The starting design is a 63-residue minibinder that lays its second helix across the helices and loops of its target, an ATPase AAA-type core domain-containing protein.

Target sequence: MIRQLPLDLERPDRFSRDSFATNAALQDVLDVLLNPQDWISPHLILHGPAGTGKTHLAHVFAAETGARLLAPDDTRQLDLATLGGSYVVDDAEIASEEALFHLSNHVQKTGQQLVLTTKKQPIVWQTALPDLTSRLRAMRLIVLPEPDEELLAAVLKRLFAQRFIQPSDDTLAYLSARIERSVPSAQKIVTELEHHANGRAFNKTLIRDFLEQSETLFDDDDL

Starting binder: SKSKTIWVPVGGMKIPIEKNTKDKKIIEKQIETLEELFDKYVDDDDFMDFAAHLILFLKERLK

Predicted complex (target, then binder):
């Protein structure tokens, strides 16, 4: 699958301006979600891997607007003849395509909103409905960033504190700069480091030895 | 007008966070609440990422 399909990405003002704008700070995303009256289009896609907060952001939108929350399986049970109000669809890439199409039309017709969360950008979805494919690629896309080092260090600090471990801020910064930038990776690393330490002090030397040892054990990722 | 209250759905509750308040005591209480929730819902990766971002944002507002 080519990530850059020319026809869908080359529509100038609708696709390029909003669909691939930038990784947005959480605060900017919240400002968008809390002000749906300001949207140019009633559709919004929140895209990011697991642990980027996309589901909670969609739920904040639902709490603000009264939107109905749908898991993918809920879309298969939805009565498409009696749609009302605004909707959130989690993991939309595995939801009912027919439901997504009707939901997108419903909110357009009635001045309501539709928010989708996705782990894959719409351009890589394989859909059977050409009209849905075109609709999805025209929706505003917000790409959620991976955690930066400051966020990751804060997450690590709290995770260690739960285990009654308090590394120095300098040690936390050292670790956060050298691990995969995701919340799941932070959780995994804290657990593995606790086992590796076996009662030793949590300092840069311990962490360096662990990371060098783990790199050797997991070098398959180099490929 | 724009809403300034974030309703954070966690644990079957909706927790109000005043995003743009300038009252430092309210900001401090909100940080404490989010940190408690962060510690309680550690297995929810999306919540942890969301809460960590919001805590850092609120802490910047105290400076």
């Amino acid at each position: 699958m080519i990530r850059q399909l020319p026809l869908d990405l080359e529509r100038p003002d609708r696709f390029s301006r909003d669909s691939f704008a930038t990784n947005a700070a959480l605060q900017d995303v919240l400002d968008v979600l809390l002000n749906p009256q300001d949207w140019i289009s009633p559709h919004l896609i929140l895209h990011g891997p697991a642990g980027t907060g996309k589901t909670h952001l969609a739920h904040v939108f639902a709490a603000e607007t009264g939107a109905r929350l749908l898991a993918p399986d809920d879309t298969r049970q939805l009565d498409l003849a009696t749609l009302g109000g605004s909707y959130v669809v989690d993991d939309a890439e595995i939801a009912s395509e027919e439901a997504l199409f009707h939901l997108s039309n419903h909110v357009q017709k009635t001045g309501q909103q539709l928010v989708l969360t996705t782990k894959k950008q719409p351009i890589v979805w394989q859909t059977a409905l050409p009209d849905l494919t075109s609709r999805l690629r025209a929706m505003r896309l917000i790409v959620l960033p991976e955690p930066d080092e400051e966020l990751l260090a804060a997450v690590l600090k709290r995770l260690f504190a739960q285990r009654f471990i308090q590394p120095s801020d300098d040690t936390l910064a050292y670790l956060s700069a050298r691990i995969e930038r995701s919340v799941p990776s932070a959780q995994k690393i804290v657990t593995e480091l606790e086992h590796h330490a076996n009662g030793r002090a949590f300092n840069k030397t311990l962490i360096r030895d662990f990371l060098e040892q783990s790199e050797t054990l997991f070098d398959d990722d180099d490929l | 007008s724009k809403s300034k209250t974030i309703w954070v759905p966690v644990g079957g509750m909706k927790i109000p966070i005043e995003k743009n308040t300038k009252d430092k005591k309210i900001i401090e209480k909100q940080i404490e609440t989010l940190e408690e929730l962060f510690d309680k819902y550690v297995d929810d990766d999306d919540f942890m990422d969301f809460a960590a971002h919001l805590i850092l944002f609120l802490k910047e507002r105290l400076k």

All structures and binding effects here are computed rather than measured, and they may be mistaken.

Near the beginning of that helix, binder Asp46 and Asp49 meet the target's Gly51–Gly53 loop. Binder Phe50 rests among target Leu26, His56, Leu57 and Val60, while binder Ala52, His53 and Leu56 gather around target Leu151. On one flank, the binder's first helix brings Phe38 against target Val155 and Arg158, and binder Asp39 forms a salt bridge with that arginine. On the other, the binder's first strand runs past target Leu30, His59 and Val60.

When His53Arg is introduced into the binder's second helix, the predicted complex is tighter. The histidine touches only target Leu151. Arginine keeps that contact, reaches target Leu26 and hydrogen bonds to the backbone of target Pro145, so the gain plausibly comes from a longer side chain that can pass between leucines and deliver a donor to a carbonyl. This variant becomes the parent, the design on which substitutions are made and against which they are judged.

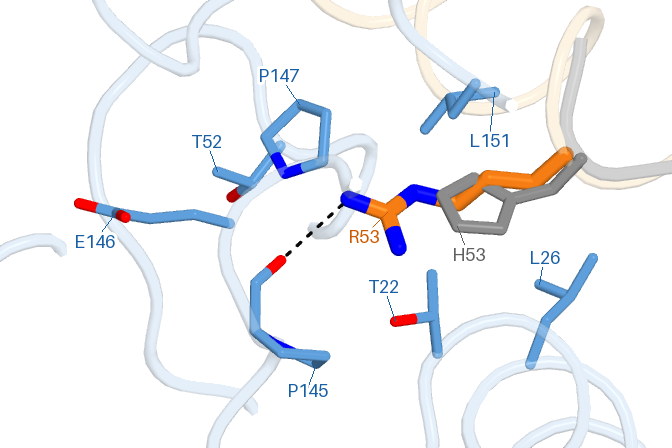
His53Arg beside target Leu26, Pro145 and Leu151, with the old side chain in gray, the new one in orange and target residues in blue. Throughout, dashed lines are the polar contacts of just the one model drawn; the discussion ignores those that don't recur across predictions.

The predicted affinity of the Asp44Arg, Ala52Leu variant is lower than the parent's. Binder Asp44, in a loop, only grazes target His56, and the arginine finds no lasting partner. Leucine at 52 extends the alanine's contact with target Leu151 to Ala154 and Val155, but binder Leu56 loses target Glu150 and Ala154. The extra bulk may prop the helix away from the surface, although the two substitutions cannot be separated here.

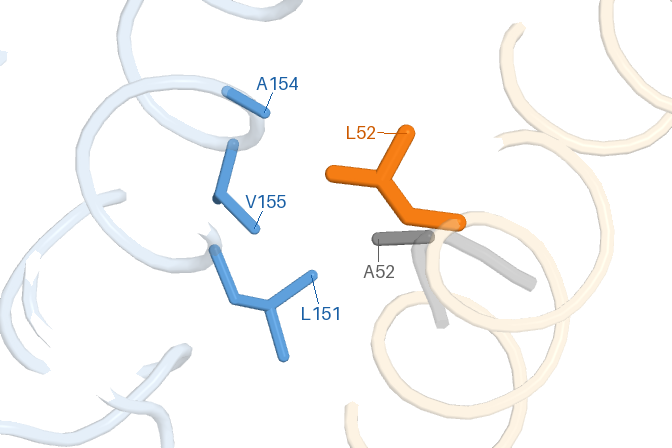
Ala52Leu with target Leu151, Ala154 and Val155.

Together, Lys19Leu and Ala52Ser make the binder bind worse in the model. Leucine at loop position 19 stays against target Leu30 but gives up the lysine's contact with target Gln27 and its salt bridge to Asp31. Serine at 52 brings a hydroxyl to the nonpolar side chains of target Leu151 and Val155 and hardly engages them. Either change could be responsible.

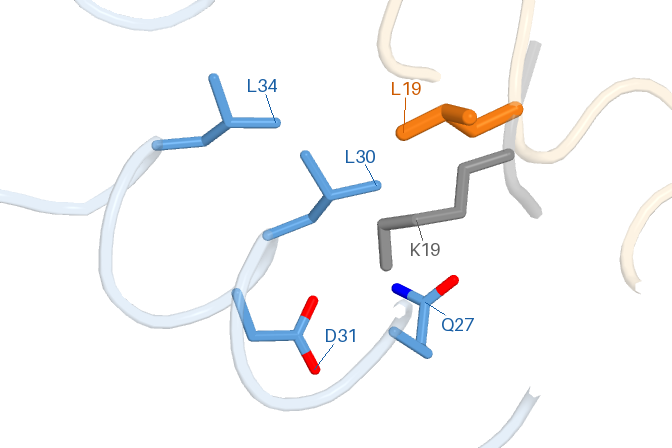
Lys19Leu with target Gln27, Leu30, Asp31 and Leu34.

Introduce Trp7Val with Asn20Ile and what you get is a large decline in predicted binding. Binder Trp7, on the first strand, only skims the target, as does the valine, and neither residue at loop position 20 holds a contact. The backbone hydrogen bond from binder Pro9 to target His56 disappears and some neighboring contacts shift, but this hardly explains so steep a drop.

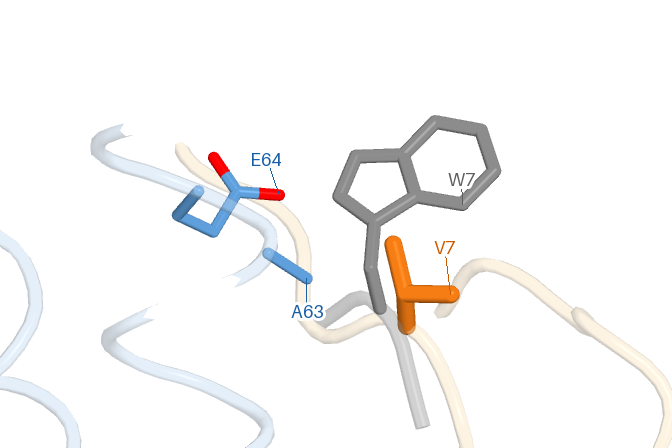
Trp7Val with target Ala63 and Glu64.

With Asp49Ser and Arg53Ile in the second helix, the modelled complex is far weaker. In the parent, Asp49 lies against target Gly51, Thr52 and Val183, and Arg53 bonds to the backbone of target Pro145. An isoleucine side chain cannot make that bond, but the variant cannot be placed reliably on the target, so there are no new contacts to interpret.

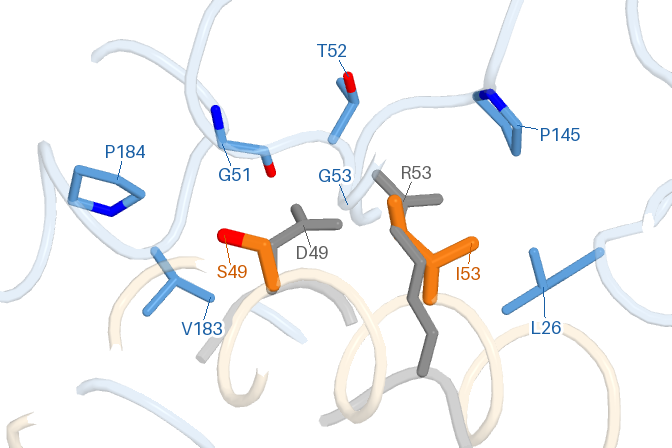
Arg53Ile and Asp49Ser with target Leu26, the Gly51–Gly53 loop, Pro145 and Val183.

The Met48Val variant appears to have a higher computed affinity than the parent. Methionine reaches from the second helix to target Leu159, Val183 and Gln187, whereas valine keeps only Val183. Elsewhere, binder Glu35 gains a salt bridge to target Arg158. A compact side chain may let the helix seat more comfortably, even though it touches less of the target. Val48 is carried forward.

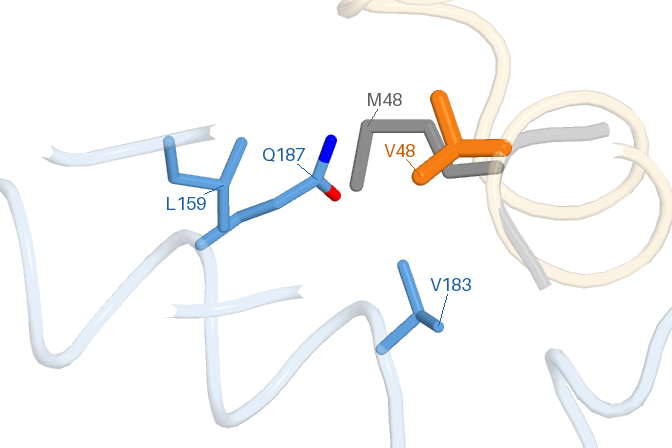
Met48Val with target Leu159, Val183 and Gln187.

Leu54Phe leaves the binder's predicted hold on the target about the same. Both side chains lean from the second helix onto target Leu26, and the binder's first strand trades one backbone hydrogen bond to the target for another. The ring seems to offer nothing that leucine does not already supply, and the parent keeps Leu54.

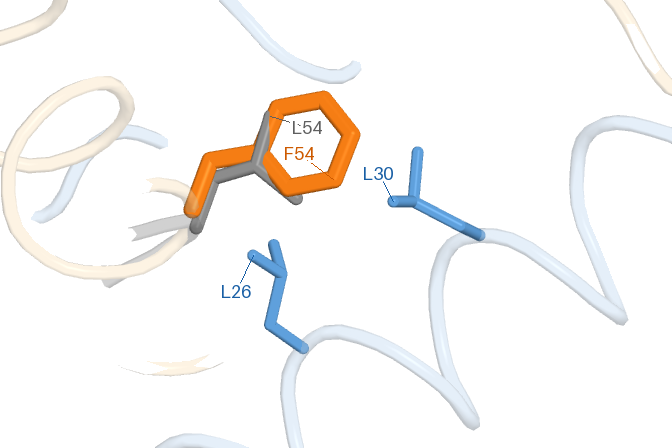
Leu54Phe with target Leu26 and Leu30.

Combine Trp7Lys with Asp49Ala and you get an improvement in predicted binding. Where the tryptophan made only glancing contact, lysine settles against target Ala63 and Glu64, with a backbone hydrogen bond to the latter. Alanine at 49 retains target Thr52 while letting go of Gly51 and Val183. A positive charge near a glutamate could help, as could removing a carboxylate pressed against a loop without a charged partner. Neither is tested alone, and both pass into the new parent.

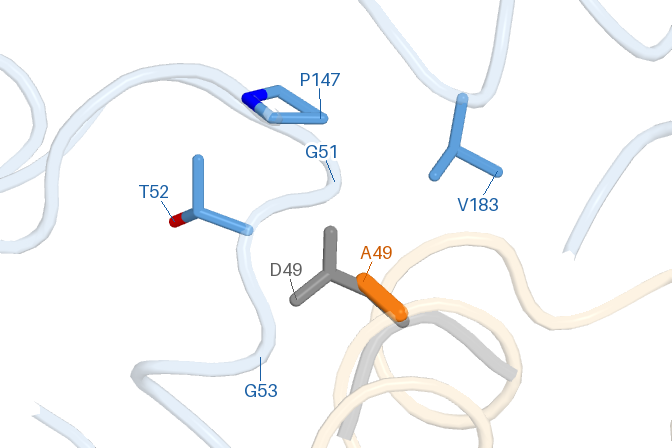
Asp49Ala with target Gly51, Thr52, Gly53 and Val183.

When Phe38Tyr is made in the first helix, the complex is predicted to be weaker. Phenylalanine nestles against target Val155, Arg158 and Leu159. Tyrosine hydrogen bonds to the Val155 backbone, but its close packing is reduced to Arg158. Accommodating a hydroxyl in this largely nonpolar spot probably costs more than the new bond returns.

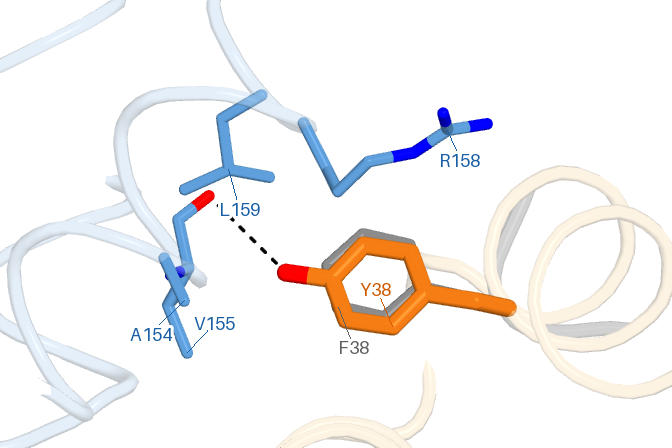
Phe38Tyr with target Val155, Arg158 and Leu159.

Compared with the parent, the Asp45Phe, Asp46Tyr variant has a far lower expected affinity. Binder Asp46 hydrogen bonds to the target backbone from Gly53 through His56, where a loop turns into a helix and exposed amides typically welcome an anion. Tyrosine loses all of those bonds and merely rests on target Thr55. Phenylalanine at 45 stays beside target Pro184 and Gln187 but drops the hydrogen bond to the glutamine. The lost Asp46 network looks the likelier cause, though the substitutions come as a pair.

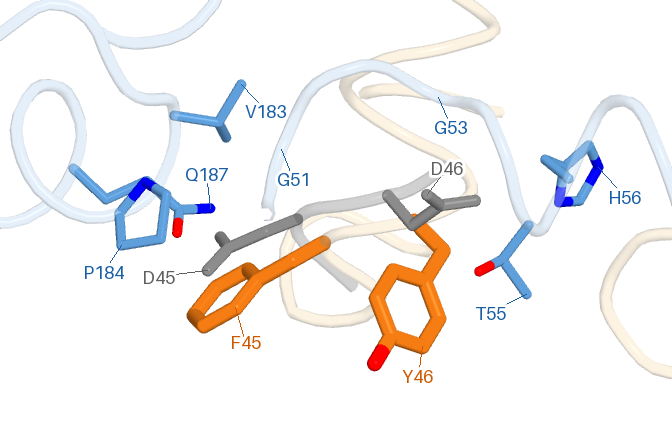
Asp46Tyr and Asp45Phe with target Gly53, Thr55, His56, Pro184 and Gln187.

Ala49Ser and Arg53Gly together make little difference to modelled binding. Glycine forfeits the arginine's hydrogen bonds to the backbone of target Thr52 and Pro145, along with most of its contact with Leu26 and Leu151. Meanwhile the new serine and binder Asp46 both gain bonds to the backbone of target Gly51, which may compensate. Arginine is thus dispensable in this setting, and serine at 49 is not always accompanied by a loss. The parent stays unchanged.

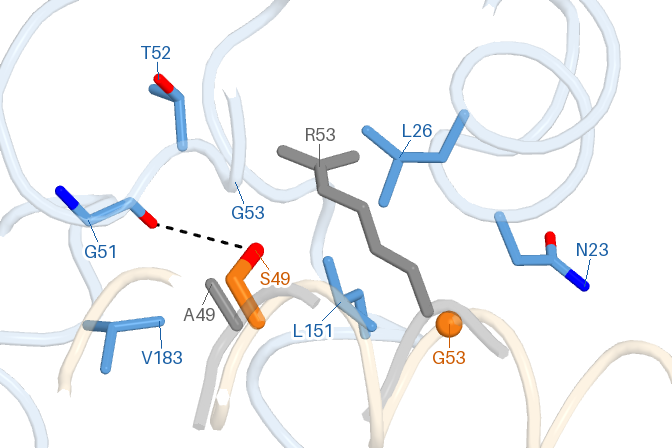
Arg53Gly and Ala49Ser with target Leu26, Gly51, Thr52 and Leu151.

Put in Pro9Asn and Asp45Met and there is no real shift in predicted binding. On the first strand, asparagine makes only fleeting contacts where proline lay against target His59 and Val60. Methionine at 45 covers target Val183, Pro184 and Gln187 without the aspartate's hydrogen bond. Neither is kept, but the tolerance at 45 supports the idea that Asp46Tyr drove the earlier large loss.

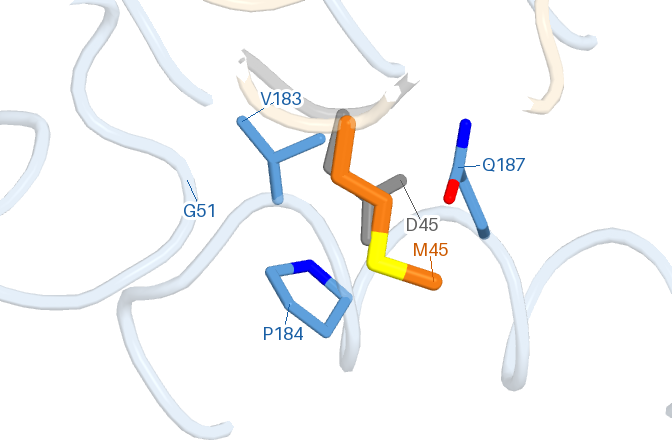
Asp45Met with target Val183, Pro184 and Gln187.

When Phe57Val is introduced late in the second helix, the computed complex is about as tight as before. The phenylalanine lies against target Gln27, and the valine touches neighboring Leu26 instead. This end of the interface apparently has no particular need for an aromatic ring.

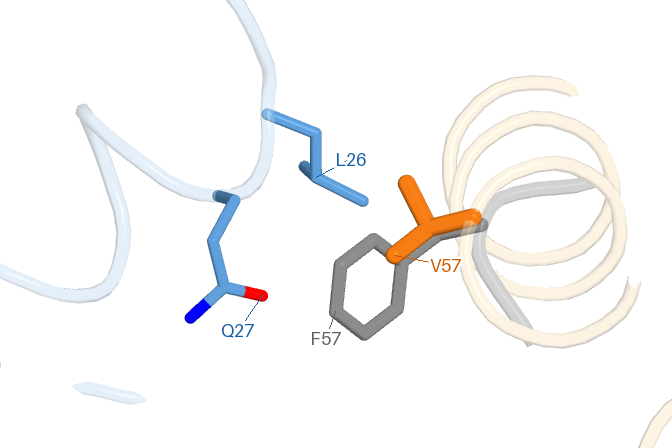
Phe57Val with target Leu26 and Gln27.

The Glu35Ile variant seems to match the parent in predicted affinity. From the first helix, glutamate and isoleucine both lie along target Arg158. Binder Asp39 is also placed to pair with that arginine, which may be why the charge at 35 can go at little cost.

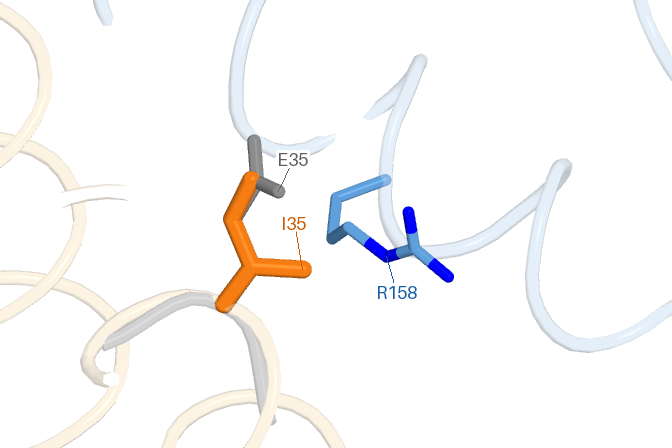
Glu35Ile with target Arg158.

Phe38Val gives a binder that is expected to bind much as the parent does. Valine keeps the contact with target Arg158 and loses those with Val155 and Leu159. Set beside the tyrosine result, this suggests that the site tolerates a smaller nonpolar group more readily than a longer one with a polar tip. Phe38 remains in the parent.

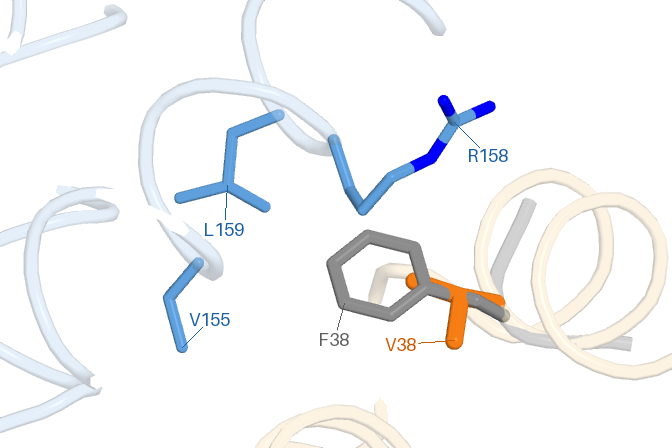
Phe38Val with target Val155, Arg158 and Leu159.

Introduce Ala52Gln and the result is a steep fall in predicted binding. The parent's alanine sits lightly against target Leu151 and Val155, and the variant yields no trustworthy arrangement of the complex. Presumably a long polar side chain finds neither room nor a partner there. Since this substitution comes alone, it also makes position 52 a more plausible contributor to the losses seen with leucine and serine.

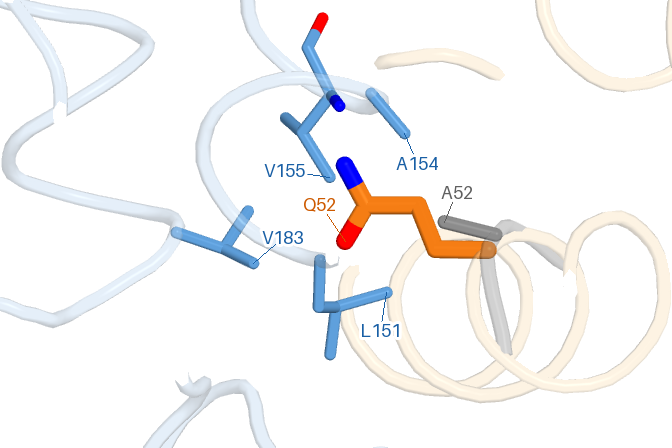
Ala52Gln, with the variant laid onto the parent's pose, among target Leu151, Ala154, Val155 and Val183.

With Glu35Gln, the modelled complex is essentially no tighter or weaker. Glutamine lies against target Arg158 just as glutamate does, and no other contact changes. As with isoleucine, the negative charge appears optional, and the parent is retained.

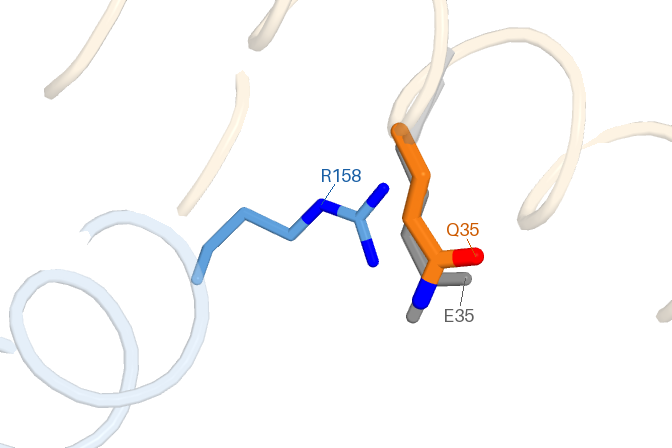
Glu35Gln with target Arg158.

The Ile6Met, Lys19Leu variant comes out higher than the parent in predicted affinity. On the first strand, methionine keeps the isoleucine's contacts with target Leu30 and Val60 and adds Leu34. Leucine at 19 exchanges the salt bridge to target Asp31 for contact with Leu30, so the pair seems to cover this hydrophobic patch more fully. Lys19Leu also appeared in a variant that fared worse, which points toward Ala52Ser as the liability there, although the parents differ and the leucine is never tested alone. Both substitutions are kept.

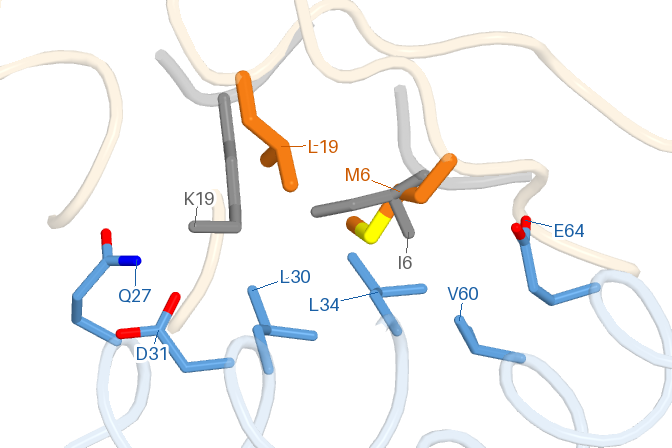
Ile6Met and Lys19Leu with target Leu30, Asp31, Leu34 and Val60.

This last variant is the best overall and is predicted to bind far better than the starting design. It carries Ile6Met, Trp7Lys, Lys19Leu, Met48Val, Asp49Ala and His53Arg.

Final binder: SKSKTMKVPVGGMKIPIELNTKDKKIIEKQIETLEELFDKYVDDDDFVAFAARLILFLKERLK

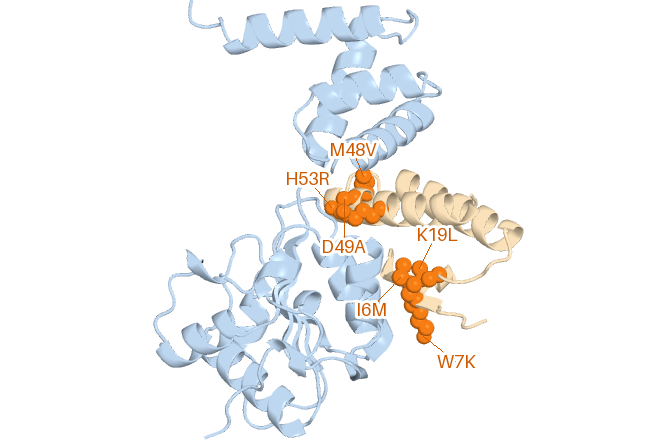
The whole final complex, with the target in pale blue, the binder in pale orange and the side chains that differ from the start as orange spheres.

For this target, the predictions favor a binder anchored by its second helix, with an aspartate at 46 facing the backbone of target Gly53 through His56. Nearby they favor compact side chains: valine at 48 against target Val183, alanine at 49 against Thr52, and alanine at 52 beside Leu151 and Val155. Arginine at binder position 53 reaches the target backbone and does better than histidine, though glycine paired with serine at 49 does about as well. Binder Phe50 and Asp39 hold their main contacts in both the starting and final designs, but neither is varied.

On the flanks, the models favor a nonpolar residue at binder position 38, methionine and leucine together at 6 and 19 over the patch around target Leu30, and, in company with Ala49, lysine at 7 near target Glu64. Binder positions 9, 35, 45, 54 and 57 each accept at least one replacement with little predicted effect. The changes to avoid are glutamine at 52, and probably anything there larger than alanine, and tyrosine at 38. On the evidence of paired substitutions, it is also best to avoid aromatic rings at both 45 and 46, Trp7Val with Asn20Ile, and Asp49Ser with Arg53Ile.